The target was a LuxR family transcriptional regulator from Bacteroidota, or possibly one domain of it.

Target sequence: MLRIAIADDHTLFRKSLHLLIGTFDQMTVVLEASSGIELLKKLDAISTDILLLDLQMPEMDGFETCIKVKQLYPEIKILILTQLDEVETIKKAMTMGVQGYFTKNTPPNELENAILKMHDNGFYFEKDLTSIITEIHKNPSFKFDPGKEIIFTARELEIIELTAIGLKAKEIAEKLFISTKTVNAHKQNIQQKYGFETMMSAILYSIHHQIITLKDLDKNR

Starting binder sequence: SNSKSEEERKEKIRRIAEFFLRFLSHPKVELSDEDVEEIIEELKENGLEDFIEEFLELAKAKQ

Backbone model:
């Protein structure tokens, strides 16, 4: 049973999300908040697996809220709710290393799948990440500080590439002839060994430093 | 201008209402009488009275 928190200052959105999530057998809403400050207070007392976070909240910037949640509650996976026409918001969320995003134009029946994918695979992003990754890579103000030069092993690169094209851990396991448990261990080891907060951070680093290319991603599709 | 800024705010609120109604349209979502009353009140508070008829039709279709 996945424990879901909702942070959104619009009562209509919170109510609609709560009602919809209540229809999903594998999850339950345990926490609602109308601001980042209220969220952080409640997280101290309420165990949470996944946070649905709106970025347009009063008092505390949603990005500031995201940073504080990741810092104080690193086990919580964050799914950003955003509007389709806010590409800059999606870019910023991806560079901050959130586990996923769900656009307000995405069909509501995909929300359950998005949450389950994020739980199982550690991330969820809409299809066709290539255009967003390409635009981030071209941004001259974008910087991803590696701290050190990173040299991935061949297996680490395989995991990064297959994750980048959206394969689930089970699909990666099948393709690499290893167990799903081993795939997830590789993902955790990549993040711990190199200091990436998410696999998306590892993917962005790899593309930015030309360790993998967008052509390579299209070929493995 | 102040008029253009207010028009942009209203359009954003309307897109929010459309998204919210799409979430409620999910076949498994059930609406109690209390849910219906609360949602109507929220629509009125946000200046979205023109969505009330669409919402009520959605709620009827779920019964």
């Amino acid at each position: 049973m996945l424990r879901i928190a909702i942070a959104d200052d619009h009562t209509l959105f919170r109510k609609s999300l709560h009602l919809l999530i209540g229809t999903f057998d594998q999850m339950t809403v345990v926490l609602e908040a109308s601001s980042g400050i209220e969220l952080l207070k409640k997280l101290d007392a309420i165990s949470t697996d996944i946070l649905l976070l709106d970025l347009q909240m009063p008092e505390m910037d949603g990005f500031e809220t995201c940073i504080k949640v990741k810092q104080l509650y690193p086990e919580i996976k964050i799914l950003i709710l955003t509007q389709l026409d806010e590409v800059e918001t999606i870019k910023k969320a991806m560079t901050m290393g959130v586990q996923g995003y769900f656009t307000k134009n995405t069909p509501p029946n995909e929300l359950e799948n998005a949450i389950l994918k994020m739980h199982d695979n550690g991330f969820y992003f809409e299809k066709d990440l290539t255009s967003i990754i390409t635009e981030i890579h071209k941004n001259p103000s974008f910087k991803f500080d590696p701290g050190k030069e990173i040299i991935f092993t061949a297996r680490e690169l395989e995991i990064i590439e297959l994750t980048a094209i959206g394969l689930k851990a089970k699909e990666i396991a099948e393709k690499l002839f290893i167990s799903t448990k081993t795939v997830n261990a590789h993902k955790q080891n990549i993040q711990q060994k190199y200091g990436f907060e998410t696999m998306m951070s590892a993917i962005l680093y790899s593309i930015h430093h030309q360790i993998i290319t967008l052509k390579d991603l299209d070929k493995n599709r | 201008s102040n008029s253009k800024s207010e028009e942009e705010r209203k359009e954003k609120i309307r897109r929010i209402a459309e998204f919210f109604l799409r979430f409620l349209s999910h076949p498994k979502v059930e609406l109690s009488d209390e849910d219906v009353e609360e949602i109507i009140e929220e629509l009125k508070e946000n200046g979205l009275e023109d969505f009330i008829e669409e919402f009520l039709e959605l709620a009827k279709a779920k019964q």

All structures and binding effects were computed rather than measured, and may be mistaken.

In round 1, the I16S variant was predicted to far outperform the starting design in binding. With isoleucine at this position in its first helix, the binder could not be placed reliably on the target. Ser16 lay against the target's loop residue His10 and hydrogen-bonded to it, suggesting that a small polar side chain fitted where a bulky hydrophobic one had not. The variant became the working design.

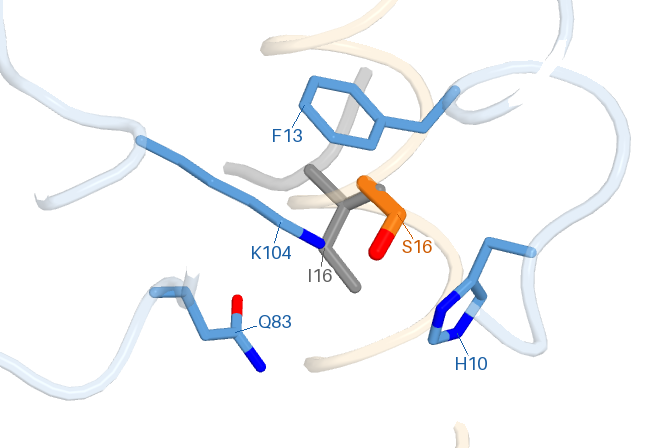
I16S is shown with target His10, Phe13, Gln83 and Lys104, with the old side chain in gray, the new one in orange and target residues in blue. Only one of the repeated predictions is pictured each time, with dashes for its possible hydrogen bonds; the discussion ignores those that don't recur across predictions.

Carrying I39E, the binder of round 2 was predicted to bind far worse than the working design. Ile39, in the second helix, had rested against target Leu12 and Lys15, whereas the glutamate variant had no dependable binding mode. Despite the nearby lysine, a carboxylate was probably a poor replacement for a hydrophobic group in this packing. Ile39 was retained.

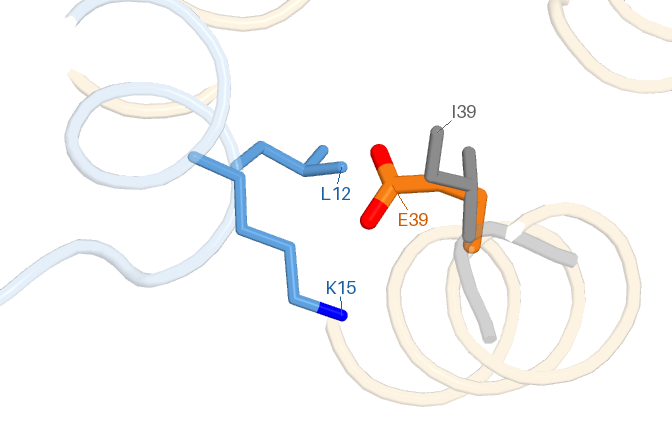
I39E is shown with target Leu12 and Lys15.

Versus the working design, the F23M+K28Q variant of round 3 was probably the weaker binder. Phe23, in the first helix, had contacted target Phe13, Leu17, Leu20 and Pro108; methionine exchanged Phe13 for target Ser16. Loop position 28 met target Thr23 with either side chain, while the binder's Ser16 switched its hydrogen bond from His10 to Gln83. Lost aromatic packing was a plausible cause, but the substitutions were not separated here. Neither was kept.

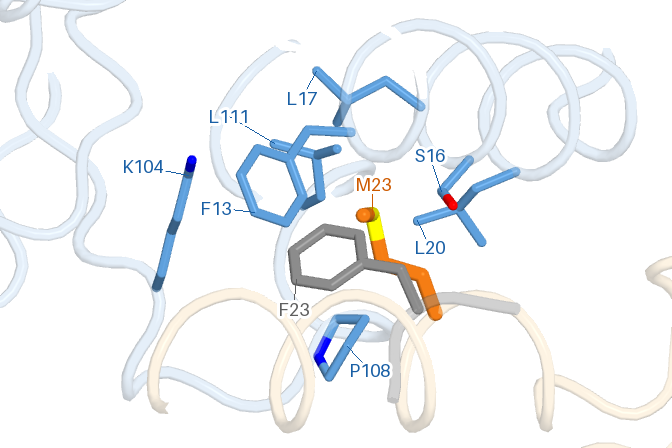
F23M is shown with target Phe13, Leu17, Leu20 and Pro108.

For S16L+D35Y, in round 4, predicted binding fell far below that of the working design. The binder's Ser16 had hydrogen-bonded to target His10, and Asp35, in the second helix, had formed a salt bridge with target Lys15. Leucine and tyrosine could not reproduce these interactions, and the position of the binder became uncertain. Either substitution could have been responsible, and both were discarded.

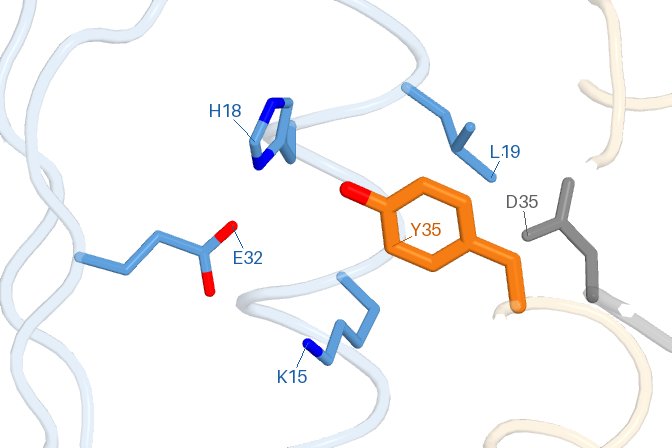
D35Y is shown with target Lys15, His18 and Leu19.

In round 5, the E42D variant was predicted to underperform the working design. Like the glutamate it replaced in the second helix, Asp42 contacted target Thr11 and Leu12, and it added a hydrogen bond to the Leu12 backbone. However, the binder's Ser16 left His10 for Gln83, and its Phe19 traded target Phe13 for Phe102. The shorter side chain may have gained its bond at the cost of shifting the first helix. Glu42 stayed.

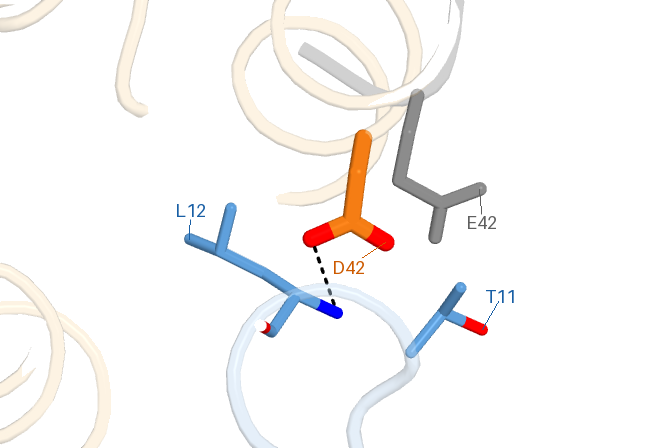
E42D is shown with target Thr11 and Leu12.

With F19Y+R22Y in its first helix, the binder of round 6 was expected to bind worse than the working design. Tyr19 preserved the contacts of Phe19 with target Phe13, Gln83, Lys104 and Asn105. Arg22 had hydrogen-bonded to the target backbone at Lys104, Asn105 and Thr106, whereas Tyr22 only lay against Asn105, Pro107 and Pro108. A guanidinium group is well suited to backbone carbonyls, so its removal was the likelier cause, although a cost from Tyr19 was not excluded. The pair was dropped.

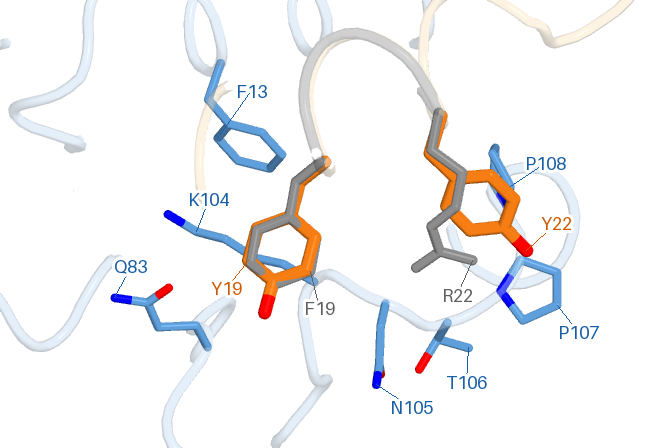
F19Y+R22Y is shown with target Phe13, Gln83 and the segment from Lys104 to Pro108.

Relative to the working design, the S16T variant of round 7 was probably a much weaker binder. Threonine hydrogen-bonded to target Gln83 and gave up the serine's contact with His10. The binder's Phe19 also lost Gln83 and Asn105, and its Phe20 lost target Ser16. Since threonine retains a hydroxyl, the result suggested that the site had little room for an added methyl group. Serine was retained.

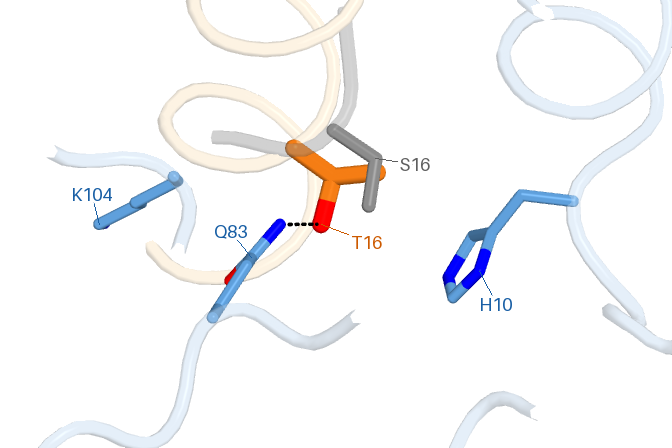
S16T is shown with target His10, Gln83 and Lys104.

Round 8 introduced R15S, for which predicted binding ranked below that of the working design. Arg15, in the first helix, had only grazed target Gln83, and serine made firmer contact with it. Nevertheless, the binder's Phe19 and Arg22 both lost touch with target Asn105. The effect therefore seemed indirect, perhaps because serine supports a helix less well than a long side chain does. The substitution was not adopted.

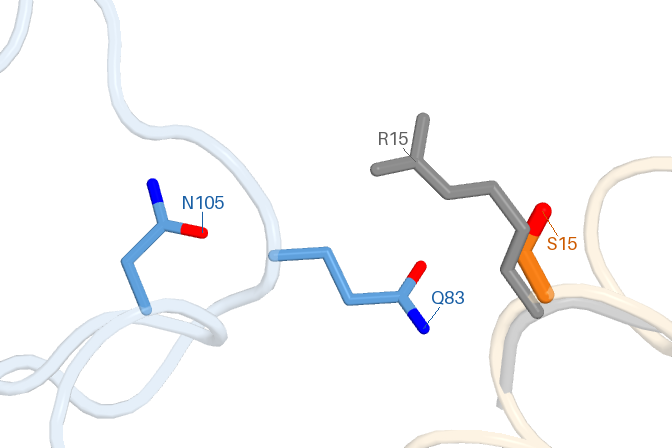
R15S is shown with target Gln83 and Asn105.

The K12Q+E42G variant of round 9 underperformed the working design in predicted binding. Lys12, in the first helix, had formed a salt bridge with target Asp9, contacted His10 and Gln56, and hydrogen-bonded to the Gln56 backbone; glutamine kept only His10. Gly42 lost target Thr11 and scarcely reached Leu12, which the binder's Ile39 also left. A new contact between the binder's Glu38 and target Lys15 apparently did not compensate. Both substitutions removed interactions, their shares were unresolved, and neither was kept.

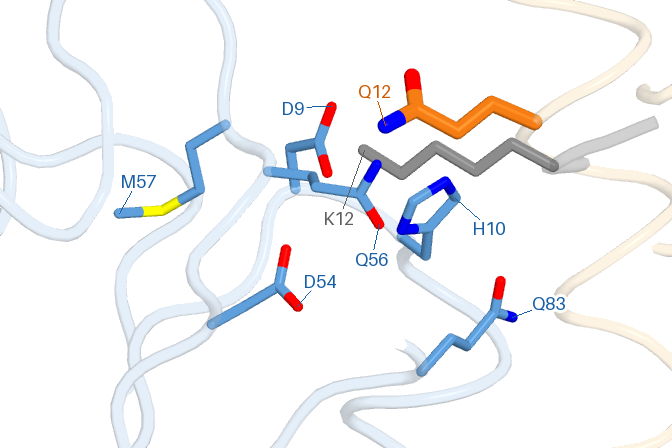
K12Q is shown with target Asp9, His10 and Gln56.

Bearing D35E, the binder of round 10 was predicted to bind less well than the working design. Asp35 had lain against target Lys15 and formed a salt bridge with it, while glutamate merely brushed target Leu19. The charge was unchanged, so the extra methylene probably carried the carboxylate out of position for pairing. Asp35 remained.

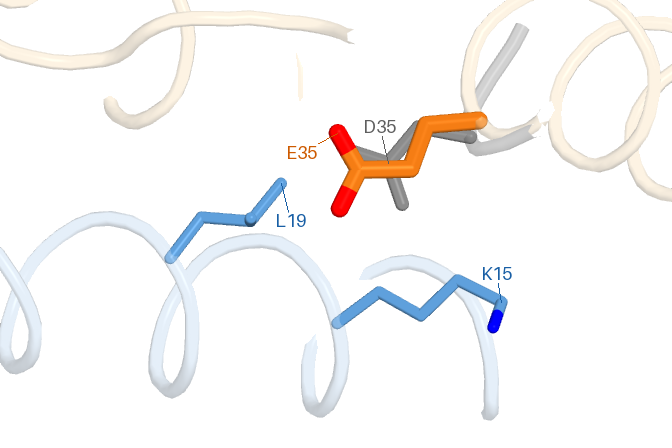
D35E is shown with target Lys15 and Leu19.

Against the working design, the H26N variant of round 11 was probably far weaker. His26, in the loop between the binder's helices, had contacted target Leu20 and Asn109; asparagine reached only Leu20. Although the binder's Val29 gained target Thr23, its Ser16 hydrogen bond moved from His10 to Gln83, and its Phe19 lost Gln83 and Asn105. The imidazole ring may have spanned a gap that helped seat the first helix, and it was retained.

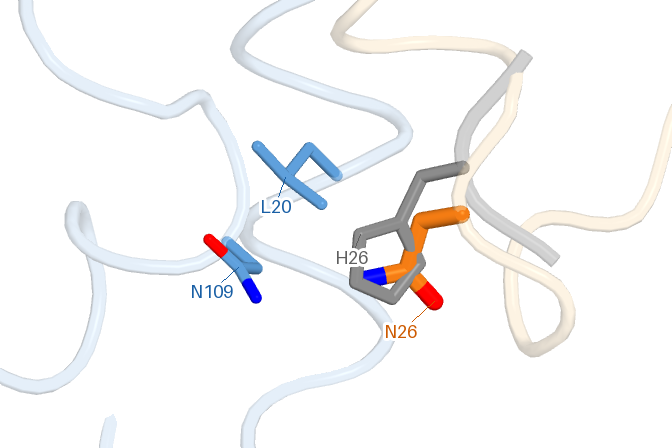
H26N is shown with target Leu20 and Asn109.

For N46Q, in round 12, predicted binding rose above that of the working design. Neither asparagine nor glutamine at this second-helix position made a persistent contact with the target. Hydrogen bonds from the binder's Ser16 to His10 and from its Arg22 to the Thr106 backbone were actually lost, so the contacts did not explain the gain. The greater helix propensity of glutamine was one possible reason. N46Q joined I16S in the working design.

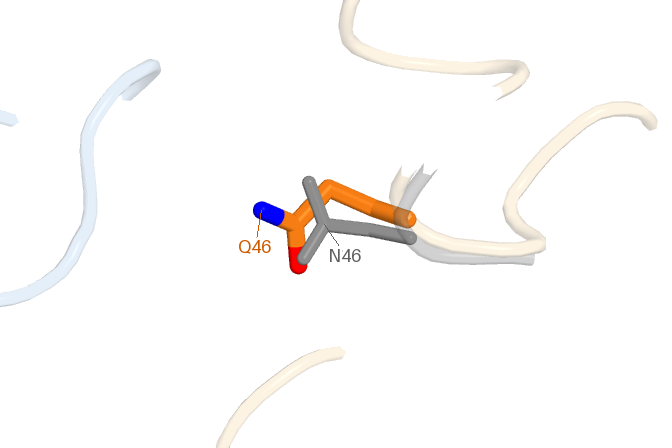
N46Q is shown, with no target residue near enough to be drawn.

In round 13, F23M alone was predicted to leave binding far short of the updated working design. Methionine kept the phenylalanine's contacts with target Phe13, Leu17, Leu20 and Pro108, and exchanged Lys104 for target Ser16. Farther away, the binder's Lys12 lost its bonds to Asp9 and the Gln56 backbone, and its Ser16 left His10. A flexible chain could thus reach much the same hydrophobic surface, but apparently anchored the helix less well than a flat, rigid ring. It was not adopted.

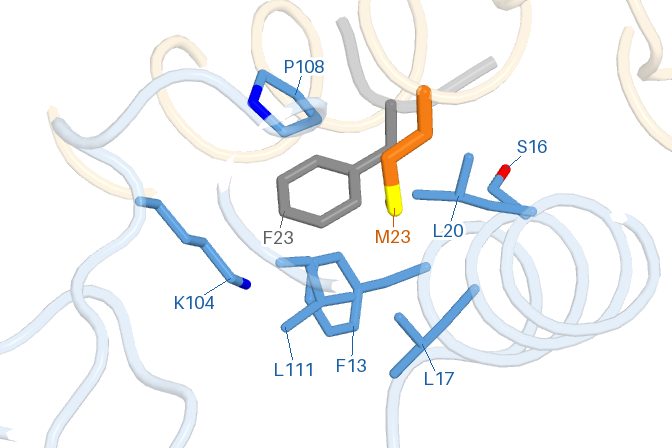
F23M is shown with target Phe13, Leu17, Leu20, Lys104 and Pro108.

Carrying F20M+F23Y, the binder of round 14 was predicted to bind better than the working design. In the first helix, Met20 kept the contacts of Phe20 with target Leu12 and Ser16 but not Phe13. Tyr23 preserved a ring against target Phe13, Leu17, Leu20 and Pro108, without the Lys104 contact. The binder's Ser16 regained its hydrogen bond to His10, while its Lys12 lost the Asp9 salt bridge and its Ile39 lost Leu12. The helix may have settled more favorably, but neither substitution could be credited alone. Both were carried forward.

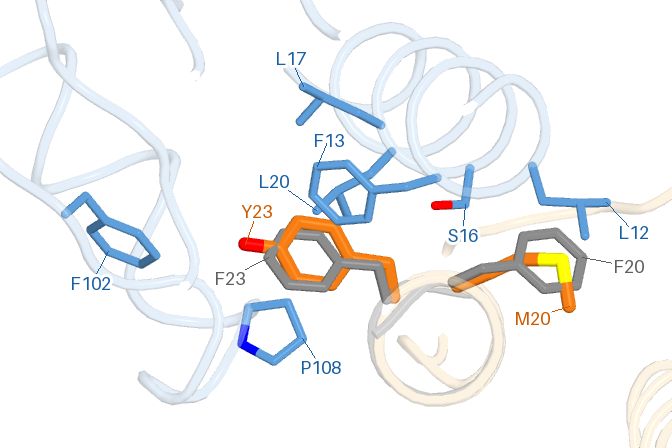
F20M+F23Y is shown with target Leu12, Phe13, Ser16, Leu17, Leu20 and Pro108.

Versus this new working design, the R22S+Y23L variant of round 15 was probably much the weaker binder. Ser22 still touched target Pro108 but lacked the arginine's hydrogen bonds to the Lys104 and Asn105 backbone. Leu23 met the same target residues as tyrosine, plus Ser16. The binder's own Ser16 moved from His10 to Gln83, which its Phe19 lost. Removal of either the backbone bonds or the ring could have accounted for the decline, and both substitutions were discarded.

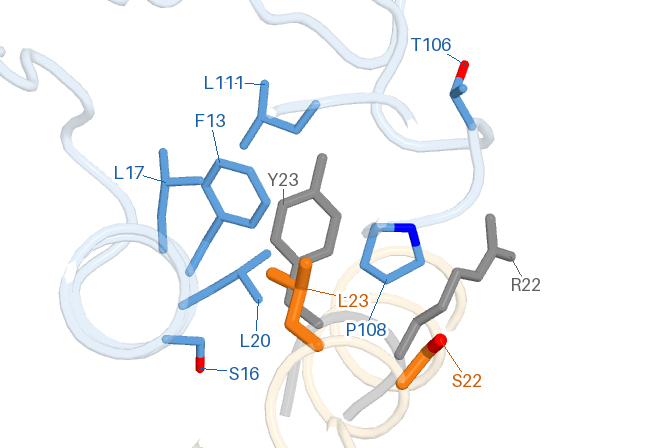
R22S+Y23L is shown with target Phe13, Leu17, Leu20, Thr106 and Pro108.

Round 16 introduced E30I, whose predicted binding stood about level with that of the working design. Glu30, in the binder's loop, had only marginal contact with target Leu19. Isoleucine made no lasting contact, and the neighboring Val29 also lost Leu19. The position seemed too peripheral for added hydrophobicity to help, and glutamate was left in place.

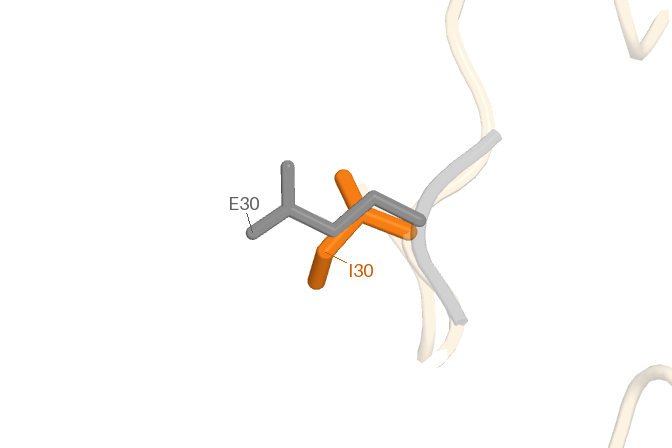
E30I is shown, with no target residue close enough to appear.

In round 17, the Y23Q variant was predicted to underperform the working design by a wide margin. Glutamine contacted target Phe13, Ser16 and Leu20 but lost the tyrosine's contacts with Leu17 and Pro108, although the binder's His26 picked up the latter. A polar amide was presumably a poor match for this hydrophobic patch, consistent with the preference for a ring suggested by methionine and leucine. Tyr23 was retained.

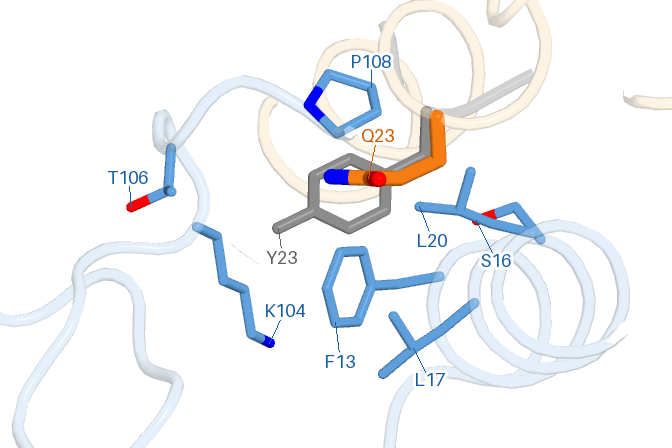
Y23Q is shown with target Phe13, Ser16, Leu17, Leu20 and Pro108.

With R15M, the binder of round 18 was expected to bind about as well as the working design. Arginine had lightly touched target Gln83 and Asn105, and methionine brushed only Gln83. Taken with the earlier serine result, this suggested that a long, helix-favoring side chain mattered more here than a positive charge. Arg15 was kept.

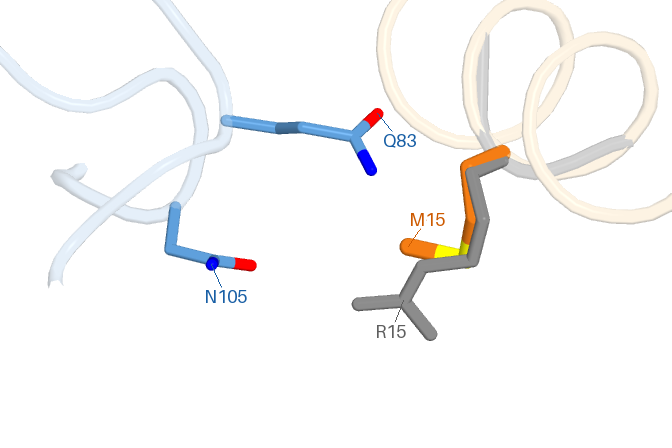
R15M is shown with target Gln83 and Asn105.

The best design overall was that of round 14, which carried I16S+F20M+F23Y+N46Q. It was predicted to bind far better than the starting design, and its interface was modelled with confidence.

Final binder sequence: SNSKSEEERKEKIRRSAEFMLRYLSHPKVELSDEDVEEIIEELKEQGLEDFIEEFLELAKAKQ

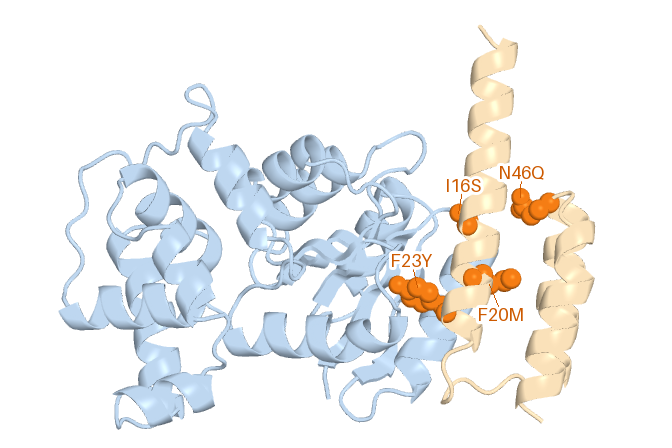
The final complex is shown with the target in pale blue, the binder in pale orange and side chains that differ from the start as orange spheres.

Overall, the predictions favored an aromatic ring at binder position 23, set against target Phe13, Leu17, Leu20 and Pro108, and a small serine at position 16 beside target His10. The serine's size may have mattered as much as its hydrogen bond, which came and went. Nearby, the binder's Phe19 covered target Phe13 and the loop residues Gln83, Lys104 and Asn105, and its Met20 met target Leu12 and Ser16. Arginine appeared to suit position 22, bonding to the Lys104 and Asn105 backbone, although it was replaced only in paired substitutions. In the binder's loop, histidine was preferred at 26, against target Leu20 and Asn109. In the second helix, the predictions favored a short acidic side chain at 35 and a hydrophobic one at 39, both against target Lys15, with glutamate at 42 over target Thr11 and Leu12. Away from the main contacts, they preferred glutamine at 46 and a long side chain at 15, and were indifferent between glutamate and isoleucine at 30.

The predictions disfavored larger or branched residues at binder position 16, non-aromatic residues at 23, asparagine at 26, a negative charge at 39 and serine at 15. They also argued against changing the length of the acidic side chains at 35 and 42, even with the charge conserved.